# Reshaping a nanobody against a large polyvalent protein associated domain

The target is a large polyvalent protein associated domain-containing protein. Its site is a mostly helical surface where lysines and an arginine lie among acidic, polar and hydrophobic side chains.

Target sequence: MSVTAEATRAIKKELKVLYPELKFSVSMRDYSVVNVILKEGDIDFKQYKTKEGEIYYTDDKRDYFNVNDCHIDSHWKGLARKIFKDILQIIYKHCGRHYDRNAGDMGADYAGWNYFIRVSVGSWCEPYVKKG

Starting binder, a 115-residue nanobody: QVQLQESGGGLVQAGGSLRLSCAASGSISKFNSMTWYRQAPGKQREWVATMYTLIGPAYASSVEGRFTLSRDNAKNTVYLQMNSLKPEDTAVYYCNLRTPDGDYWGQGTQVTVSS

Computed backbone of the complex, before any changes:
């Protein structure tokens, strides 16, 4: 199993070391979904959208972003790109390969996701809190 | 313990190029990422670029398109190719290896870009 309570605790611990001024919630659902929520910190993420990111994340009134983990480089720039890629790297380290042409074992040519990733800045009922 | 050694800094005219190296003494499989920071006199340390082991690299907006990361796993070395250098790139460049057990830093290499 690639998504476990132990893996989520390890992810949260490593993120706290890497970004002590950011507050994360790391959780799992059904041993198949890993959630990383950036709850508060000293960074205004909205300023780091690329032109494509501005098109994709069109609702500037929301204090909540569901980060598309497949398009971090095209949607985000600067420090936000680094933070989101750091999160993905740490998830992959503890949960294992996210996409696998041969996932499912037997050496057959099989493609699929081994688990699902949700990364967000804030959440629906708890928007991201910008400190200072 | 991991030790990091930067090299490749120097004096160059604006528009020129330099290639920085960060050599690690420990196993390359021990680090998740290797990051270049820079610090000009009297300024805060600034993130420049990060090389990852499992995903593609990331660059600060001020250097994207001009700086390129690469690695040589056989030599446990990460390179920062710096093209189209500007006076604003003048700084001491540090490599950093962040692990769950803490940070490791090199001593820094000076880059000076003259007009």

Every structure and binding outcome here comes from computational prediction, not measurement. Residues are numbered sequentially along each chain, without an antibody numbering scheme.

Of the binder's three recognition loops, CDR2 starts with the broadest contact, lying along target Lys85, Asp86, Gln89 and Tyr92. CDR1 reaches target Glu14, Gln89 and Lys93, while CDR3 meets target Leu18. Each step alters the baseline, meaning the best design so far.

## Step 1: A58D and D103N

Q: Is the A58D/D103N variant predicted to bind more tightly than the baseline?

A: No, far less tightly. Binder Ala58 in CDR2 rests against target Lys85, while Asp103 in CDR3 has no consistent partner. An aspartate near lysine might look attractive, but the variant cannot be placed reliably on the target, so its contacts offer no explanation. Both replacements are dropped.

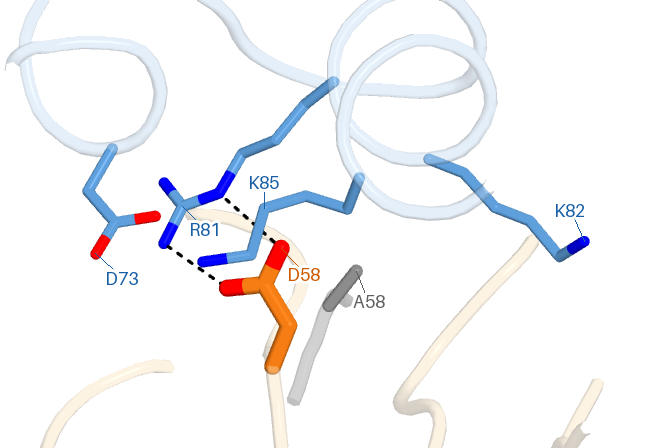
A58D near target Asp73, Arg81, Lys82 and Lys85, with the old side chain gray, the new one orange and target residues blue. These views use one predicted model apiece and draw its polar contacts as dashes; some don't hold up in repeat predictions, and the text doesn't count them.

## Step 2: A58D and D101E

Q: Do A58D and D101E confer improved recognition of the target?

A: No, predicted recognition worsens greatly. Binder Asp101 in CDR3 has no stable contact to lose, and again no reliable pose emerges. The shared A58D is the likelier culprit, perhaps because this spot beside target Lys85 suits a small, uncharged side chain. The baseline stands.

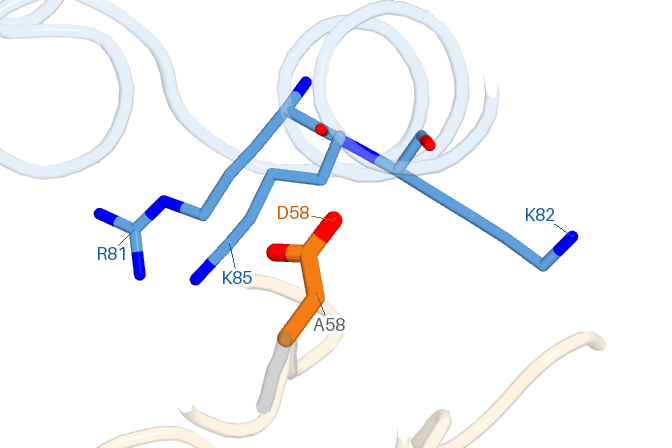
A58D overlaid on the baseline pose, near target Arg81, Lys82 and Lys85.

## Step 3: Y52W and R98H

Q: Is Y52W with R98H harmful or helpful?

A: Very helpful, the prediction suggests. In CDR2, Trp52 keeps tyrosine's packing against target Lys85, Asp86 and Gln89 and its hydrogen bond to the Asp86 side chain. It gives up bonds to the target backbone but packs against target Lys82, as binder Thr35 now does too.

In CDR3, His98 still meets target Leu18, trading arginine's bond to that residue's backbone for one to target Glu14. The broader indole ring, the more compact histidine or both could account for the gain. Both enter the baseline.

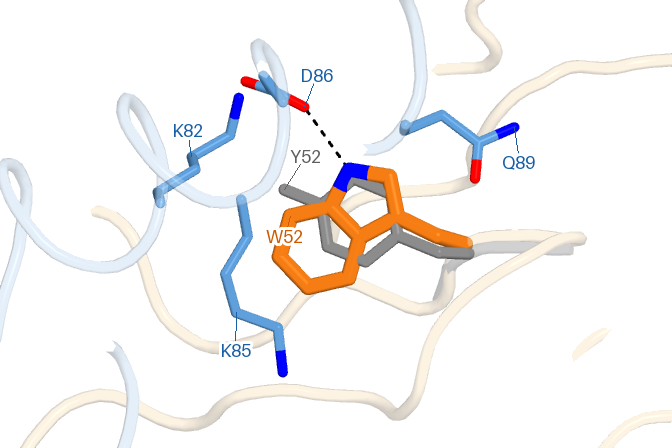
Y52W among target Lys82, Lys85, Asp86 and Gln89.

## Step 4: T35S and W52F

Q: True or false: compared with the baseline, T35S with W52F changes binding very little.

A: False; predicted binding deteriorates sharply, leaving no dependable pose. Serine removes a methyl group from CDR1 beside target Lys82, and phenylalanine cannot supply the hydrogen bond that binder Trp52 donates to target Asp86. Either loss may matter, and neither replacement is kept.

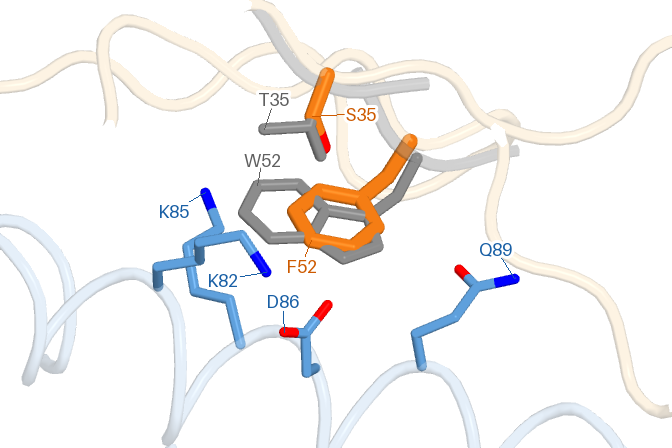
W52F and T35S overlaid on the baseline pose, near target Lys82, Lys85, Asp86 and Gln89.

## Step 5: N32Y and P57W

Q: Do N32Y and P57W improve complementarity at the interface?

A: No, modelled binding is much worse. Asn32 in CDR1 hydrogen-bonds to target Glu14 and Lys93 and, through its backbone, Gln89. Tyr32 packs against the first two but keeps only the bond to Glu14. In CDR2, positions 56 and 57 both lose their backbone bonds to target Lys85. The added bulk seems a poor exchange for these polar contacts, and the baseline stays.

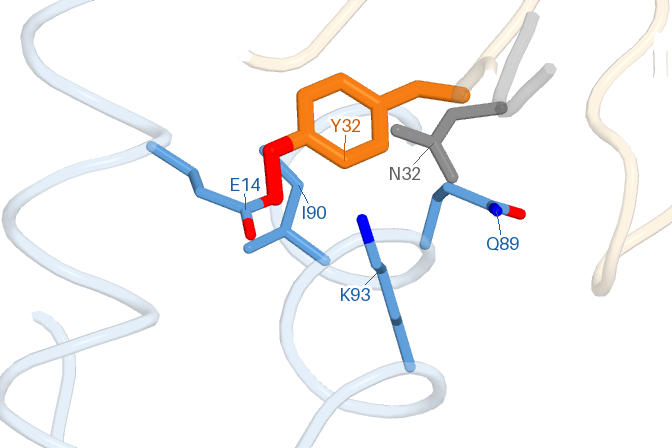
N32Y beside target Glu14, Gln89, Ile90 and Lys93.

## Step 6: I55L and Y59K

Q: Is the I55L/Y59K variant expected to bind more tightly than the baseline?

A: No, about as tightly. In CDR2, Leu55 preserves isoleucine's packing against target Lys85, Gln89 and Tyr92 and adds Leu88, suggesting that a similar hydrophobic side chain can serve. Binder residue 59 only grazes target Arg81 before and after, although framework Glu64 loses its salt bridge to that arginine. Gain and loss may cancel. Neither replacement is adopted.

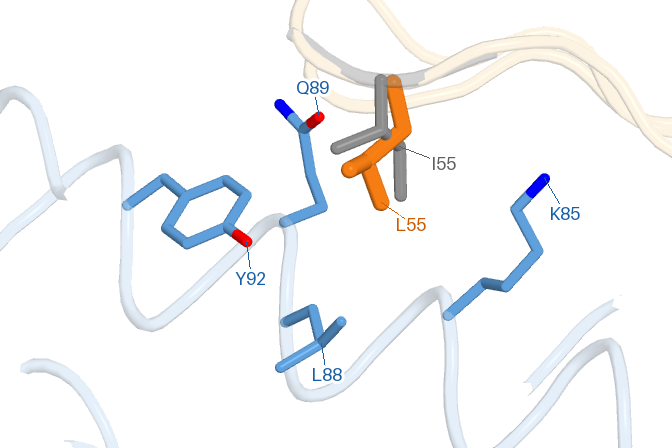
I55L near target Lys85, Leu88, Gln89 and Tyr92.

## Step 7: W52Q and H98Y

Q: Is W52Q with H98Y harmful or helpful?

A: Very harmful, by prediction, and the new contacts cannot be assigned. Binder Gln52 can donate a hydrogen bond but has no ring to lay across target Lys82, Lys85 and Gln89. Binder Tyr98 may fit less easily than histidine between target Glu14 and Leu18. Both are discarded.

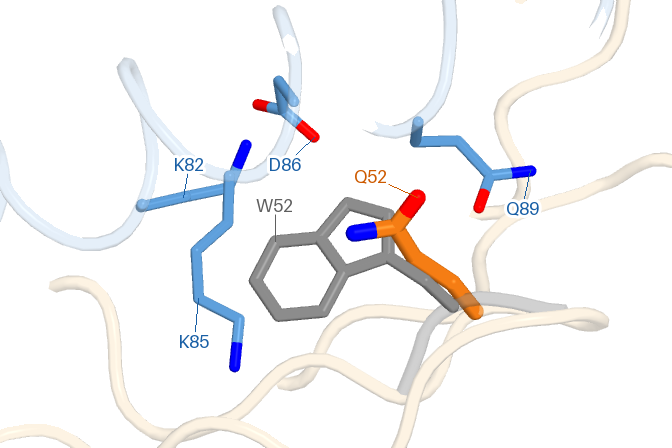
W52Q overlaid on the baseline pose, near target Lys82, Lys85, Asp86 and Gln89.

## Step 8: W52H and Y59W

Q: True or false: W52H with Y59W leaves binding nearly unchanged.

A: False; computed binding deteriorates greatly, and the pose becomes uncertain. Binder His52 offers a much smaller ring than tryptophan to the target helix around Asp86. Binder Trp59 adds bulk where tyrosine only brushes target Arg81. Lost packing at 52 is a plausible cause, though the effects cannot be separated. The baseline holds.

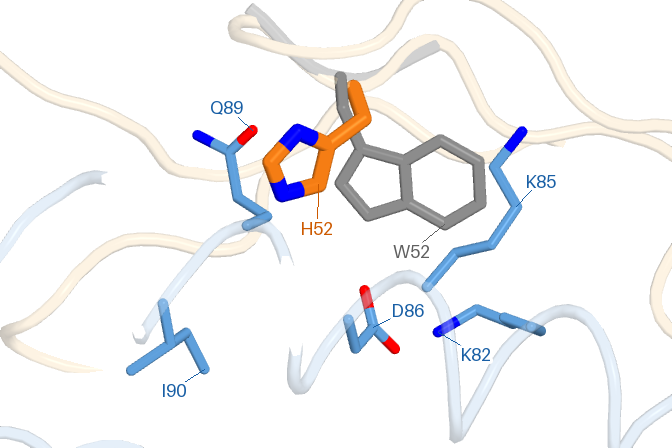
W52H overlaid on the baseline pose, near target Lys82, Lys85, Asp86, Gln89 and Ile90.

## Step 9: L54V and P100E

Q: Do L54V and P100E improve complementarity at the interface?

A: No, predicted binding is about unchanged. In CDR2, the shorter Val54 keeps its backbone bond to target Gln89 and its packing against Gln89 and Tyr92, but no longer packs against Lys93. In CDR3, Glu100 forms a salt bridge with that lysine, which proline only skims. However, it also sits near the like-charged target Glu14, and binder Asn32 loses its bonds to Glu14 and Lys93 while gaining one to Gln89. These effects appear to balance, and the baseline is retained.

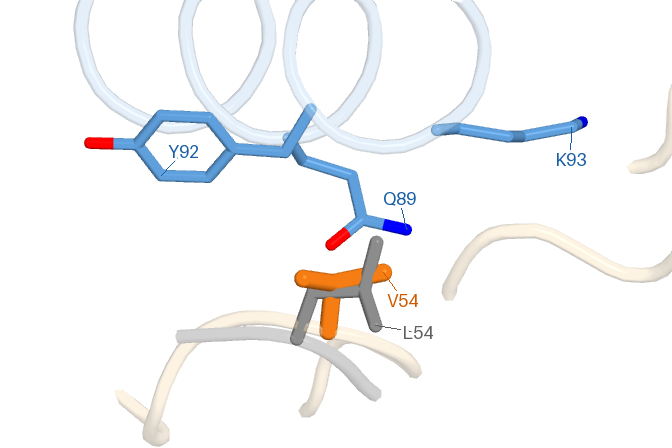
L54V beside target Gln89, Tyr92 and Lys93.

## Step 10: W52Y and T53N

Q: Is the W52Y/T53N variant predicted to bind more tightly than the baseline?

A: No, far less tightly. Both CDR2 positions keep their hydrogen bonds, Tyr52 to target Asp86 and Asn53 to target Gln89. Yet binder residues 52 and 35 stop packing against target Lys82, and binder Ala58 against target Arg81. Thinner packing may contribute, but the contacts do not show which replacement is responsible. The pair is rejected.

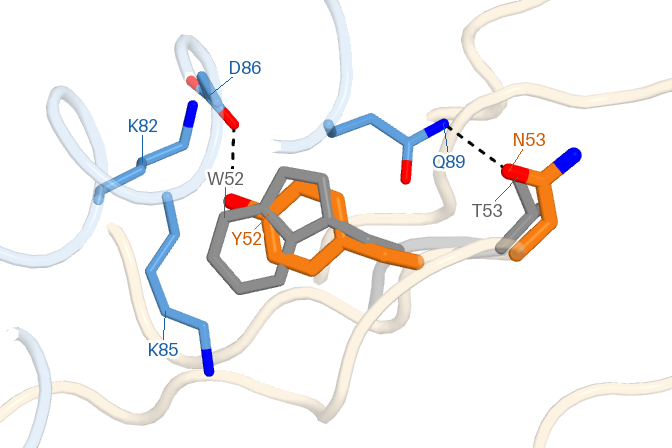
W52Y and T53N near target Lys82, Lys85, Asp86 and Gln89.

## Step 11: N32T and A58K

Q: Do N32T and A58K confer improved recognition of the target?

A: No, modelled recognition worsens greatly, with no trustworthy pose. Binder Thr32 may be too short to bridge target Glu14 and Lys93 as asparagine does. Binder Lys58 brings length and positive charge to alanine's spot beside target Arg81 and Lys85. Both charges at 58 have now accompanied large losses, consistent with a preference for something small and neutral. Neither replacement is kept.

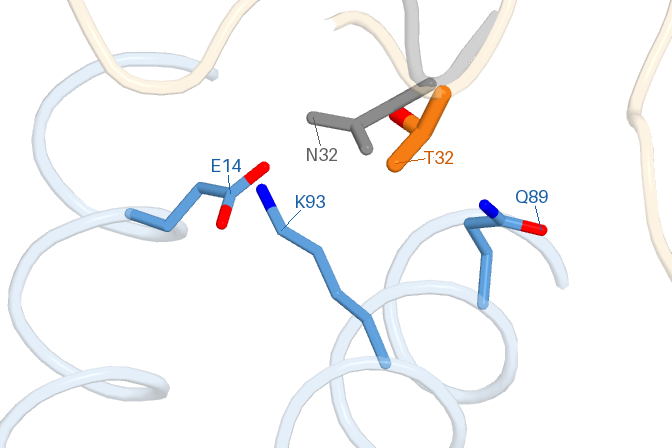
N32T overlaid on the baseline pose, near target Glu14, Gln89 and Lys93.

## Step 12: K30D and P100A

Q: Is K30D with P100A harmful or helpful?

A: Helpful, according to the prediction. In CDR1, Lys30 has no consistent partner, whereas Asp30 lightly contacts target Lys93. In CDR3, Ala100 brushes the same lysine as proline does, and also target Glu14. Such faint contacts explain little, though the charge reversal may suit the nearby lysine and removing proline may relax the loop. Both replacements join the baseline.

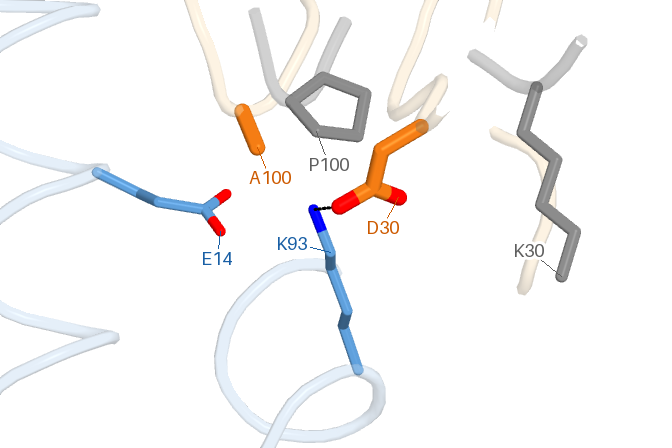
P100A and K30D near target Glu14 and Lys93.

## Step 13: L54Y and G56W

Q: True or false: L54Y with G56W changes binding very little.

A: False; predicted binding deteriorates severely. In CDR2, Tyr54 retains leucine's contacts with target Gln89, Tyr92 and Lys93. Binder Trp56 keeps glycine's backbone bond to target Lys85 and adds a hydrogen bond to target Asp73. These contacts do not explain the loss, though two large rings might strain the loop. The baseline stands.

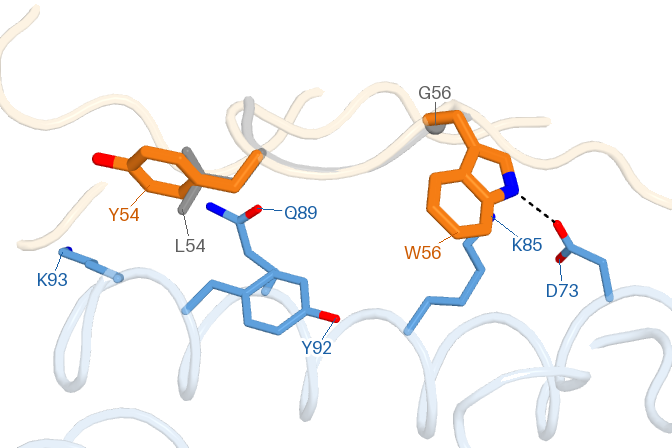
L54Y and G56W near target Asp73, Lys85, Gln89, Tyr92 and Lys93.

## Step 14: I55T and D103S

Q: Do I55T and D103S improve complementarity at the interface?

A: No, computed binding is far worse. Binder Ile55 lies against target Lys85, Gln89 and Tyr92, but the smaller, polar threonine only grazes Gln89. Binder residues 32, 56 and 57 also lose backbone hydrogen bonds, despite new contacts around target Arg81 and Lys82. Binder Ser103, like aspartate, makes only faint contact with target Val17, so lost hydrophobic packing at 55 seems the likelier cause. Both are dropped.

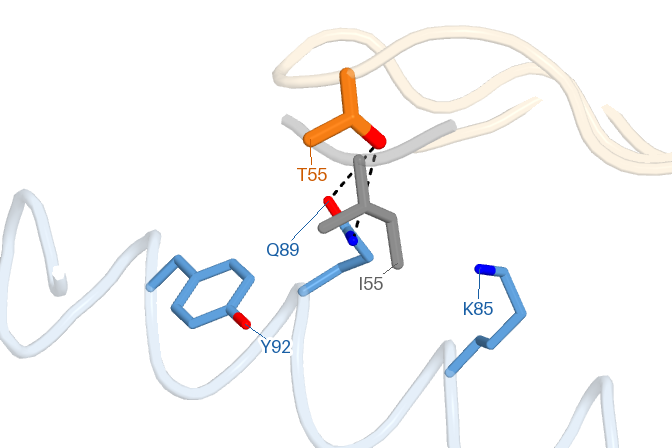
I55T beside target Lys85, Gln89 and Tyr92.

## Step 15: T35D and H98W

Q: Is the T35D/H98W variant expected to bind more tightly than the baseline?

A: No, much less tightly, and its placement is unreliable. Binder Thr35 rests against target Lys82, and binder His98 against target Leu18. Aspartate may be costly to bury even beside a lysine, and tryptophan may overfill histidine's place. The baseline is unchanged.

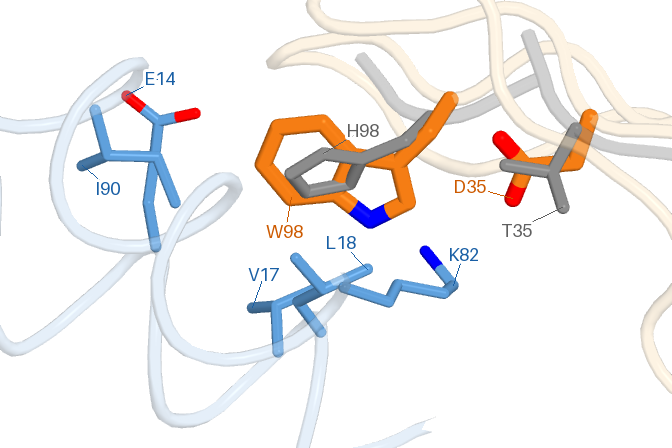
H98W and T35D overlaid on the baseline pose, near target Glu14, Val17, Leu18, Lys82 and Ile90.

## Step 16: D30E and T50V

Q: Do D30E and T50V confer improved recognition of the target?

A: No, predicted recognition worsens greatly. Binder Glu30 keeps aspartate's charge but loses its light contact with target Lys93. In CDR2, Val50 packs against target Lys82, which threonine only skims. Swapping a hydroxyl for a methyl near a charged group may carry a cost, but these modest changes hardly explain so large a loss. Neither is adopted.

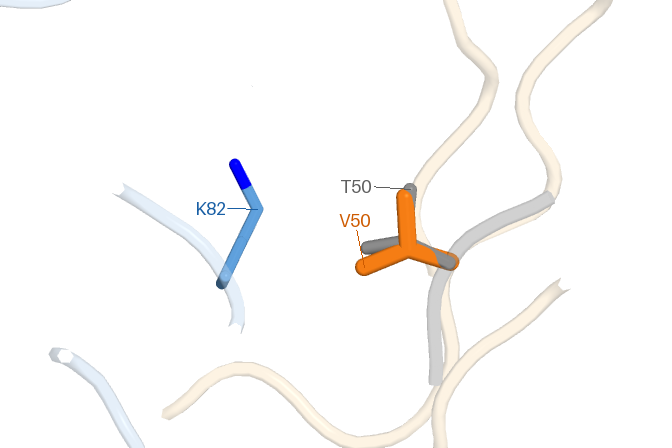
T50V beside target Lys82.

## Step 17: W52Y and D103N

Q: Is W52Y with D103N harmful or helpful?

A: Helpful, the prediction suggests. Binder Asn103 packs against target Val17 and Leu18, which aspartate only brushes, plausibly because a neutral amide better suits a hydrophobic patch. Binder Tyr52 gives up packing against target Lys82 but keeps the bond to Asp86 and regains bonds to the backbone of both. Framework Tyr37 and Trp47 gain packing against target Lys82 and Arg81 respectively, while binder Gly56 and Pro57 lose their bonds to target Lys85.

Both replacements are kept. Each also appears in a losing pair (steps 1 and 10), so a pair's outcome is no verdict on either member.

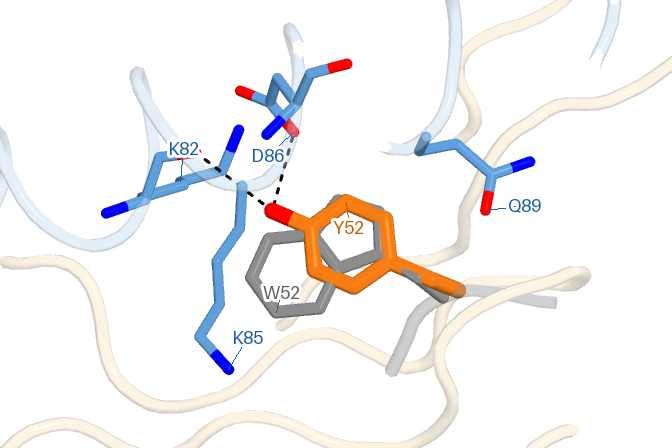
W52Y among target Lys82, Lys85, Asp86 and Gln89.

## The resulting design

The best design overall comes from step 17: QVQLQESGGGLVQAGGSLRLSCAASGSISDFNSMTWYRQAPGKQREWVATMYTLIGPAYASSVEGRFTLSRDNAKNTVYLQMNSLKPEDTAVYYCNLHTADGNYWGQGTQVTVSS

It differs from the start by K30D, R98H, P100A and D103N, with tyrosine restored at 52. It is predicted to bind far better than the starting nanobody, and its interface is modelled with confidence.

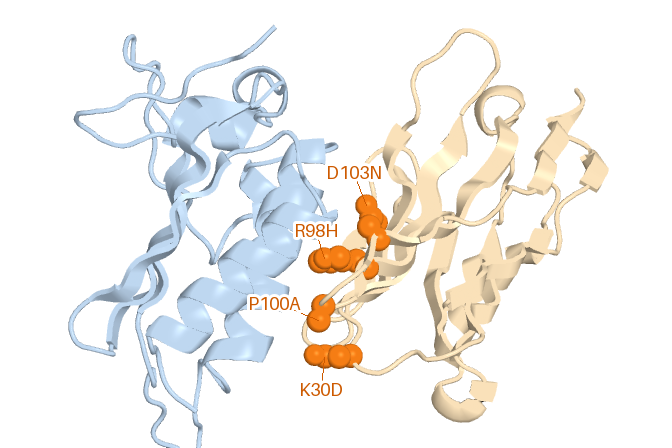
The whole final complex, with the target pale blue, the binder pale orange and side chains that differ from the start as orange spheres.

## What this target wants from a binder

The predictions favor an interface centered on CDR2. Binder position 52 suits a large aromatic hydrogen-bond donor, tyrosine or tryptophan, that lies along the helix and reaches target Asp86. Binder Thr53 bonds to target Gln89, while aliphatic side chains at 54 (leucine or valine) and 55 (isoleucine or leucine) cover target Tyr92.

On one flank, the favored binder uses Asn32 to bridge target Glu14 and Lys93, and Asp30 to form a salt bridge with that lysine in the final model. Its CDR3 presents compact residues, His98, Ala100 and Asn103, to the target patch of Glu14, Val17, Leu18 and Ile90. On the other flank, binder Thr35, Tyr37, Trp47 and Glu64 engage target Lys82 or Arg81.

The predictions argue against charge at binder positions 35 and 58, smaller residues at 52, a polar residue at 55, replacing Asn32, and large rings at 54, 56, 57 or 98. Even conservative changes at 30, 50 and 53 deserve caution. Because every replacement is tested in a pair, these preferences remain inferences.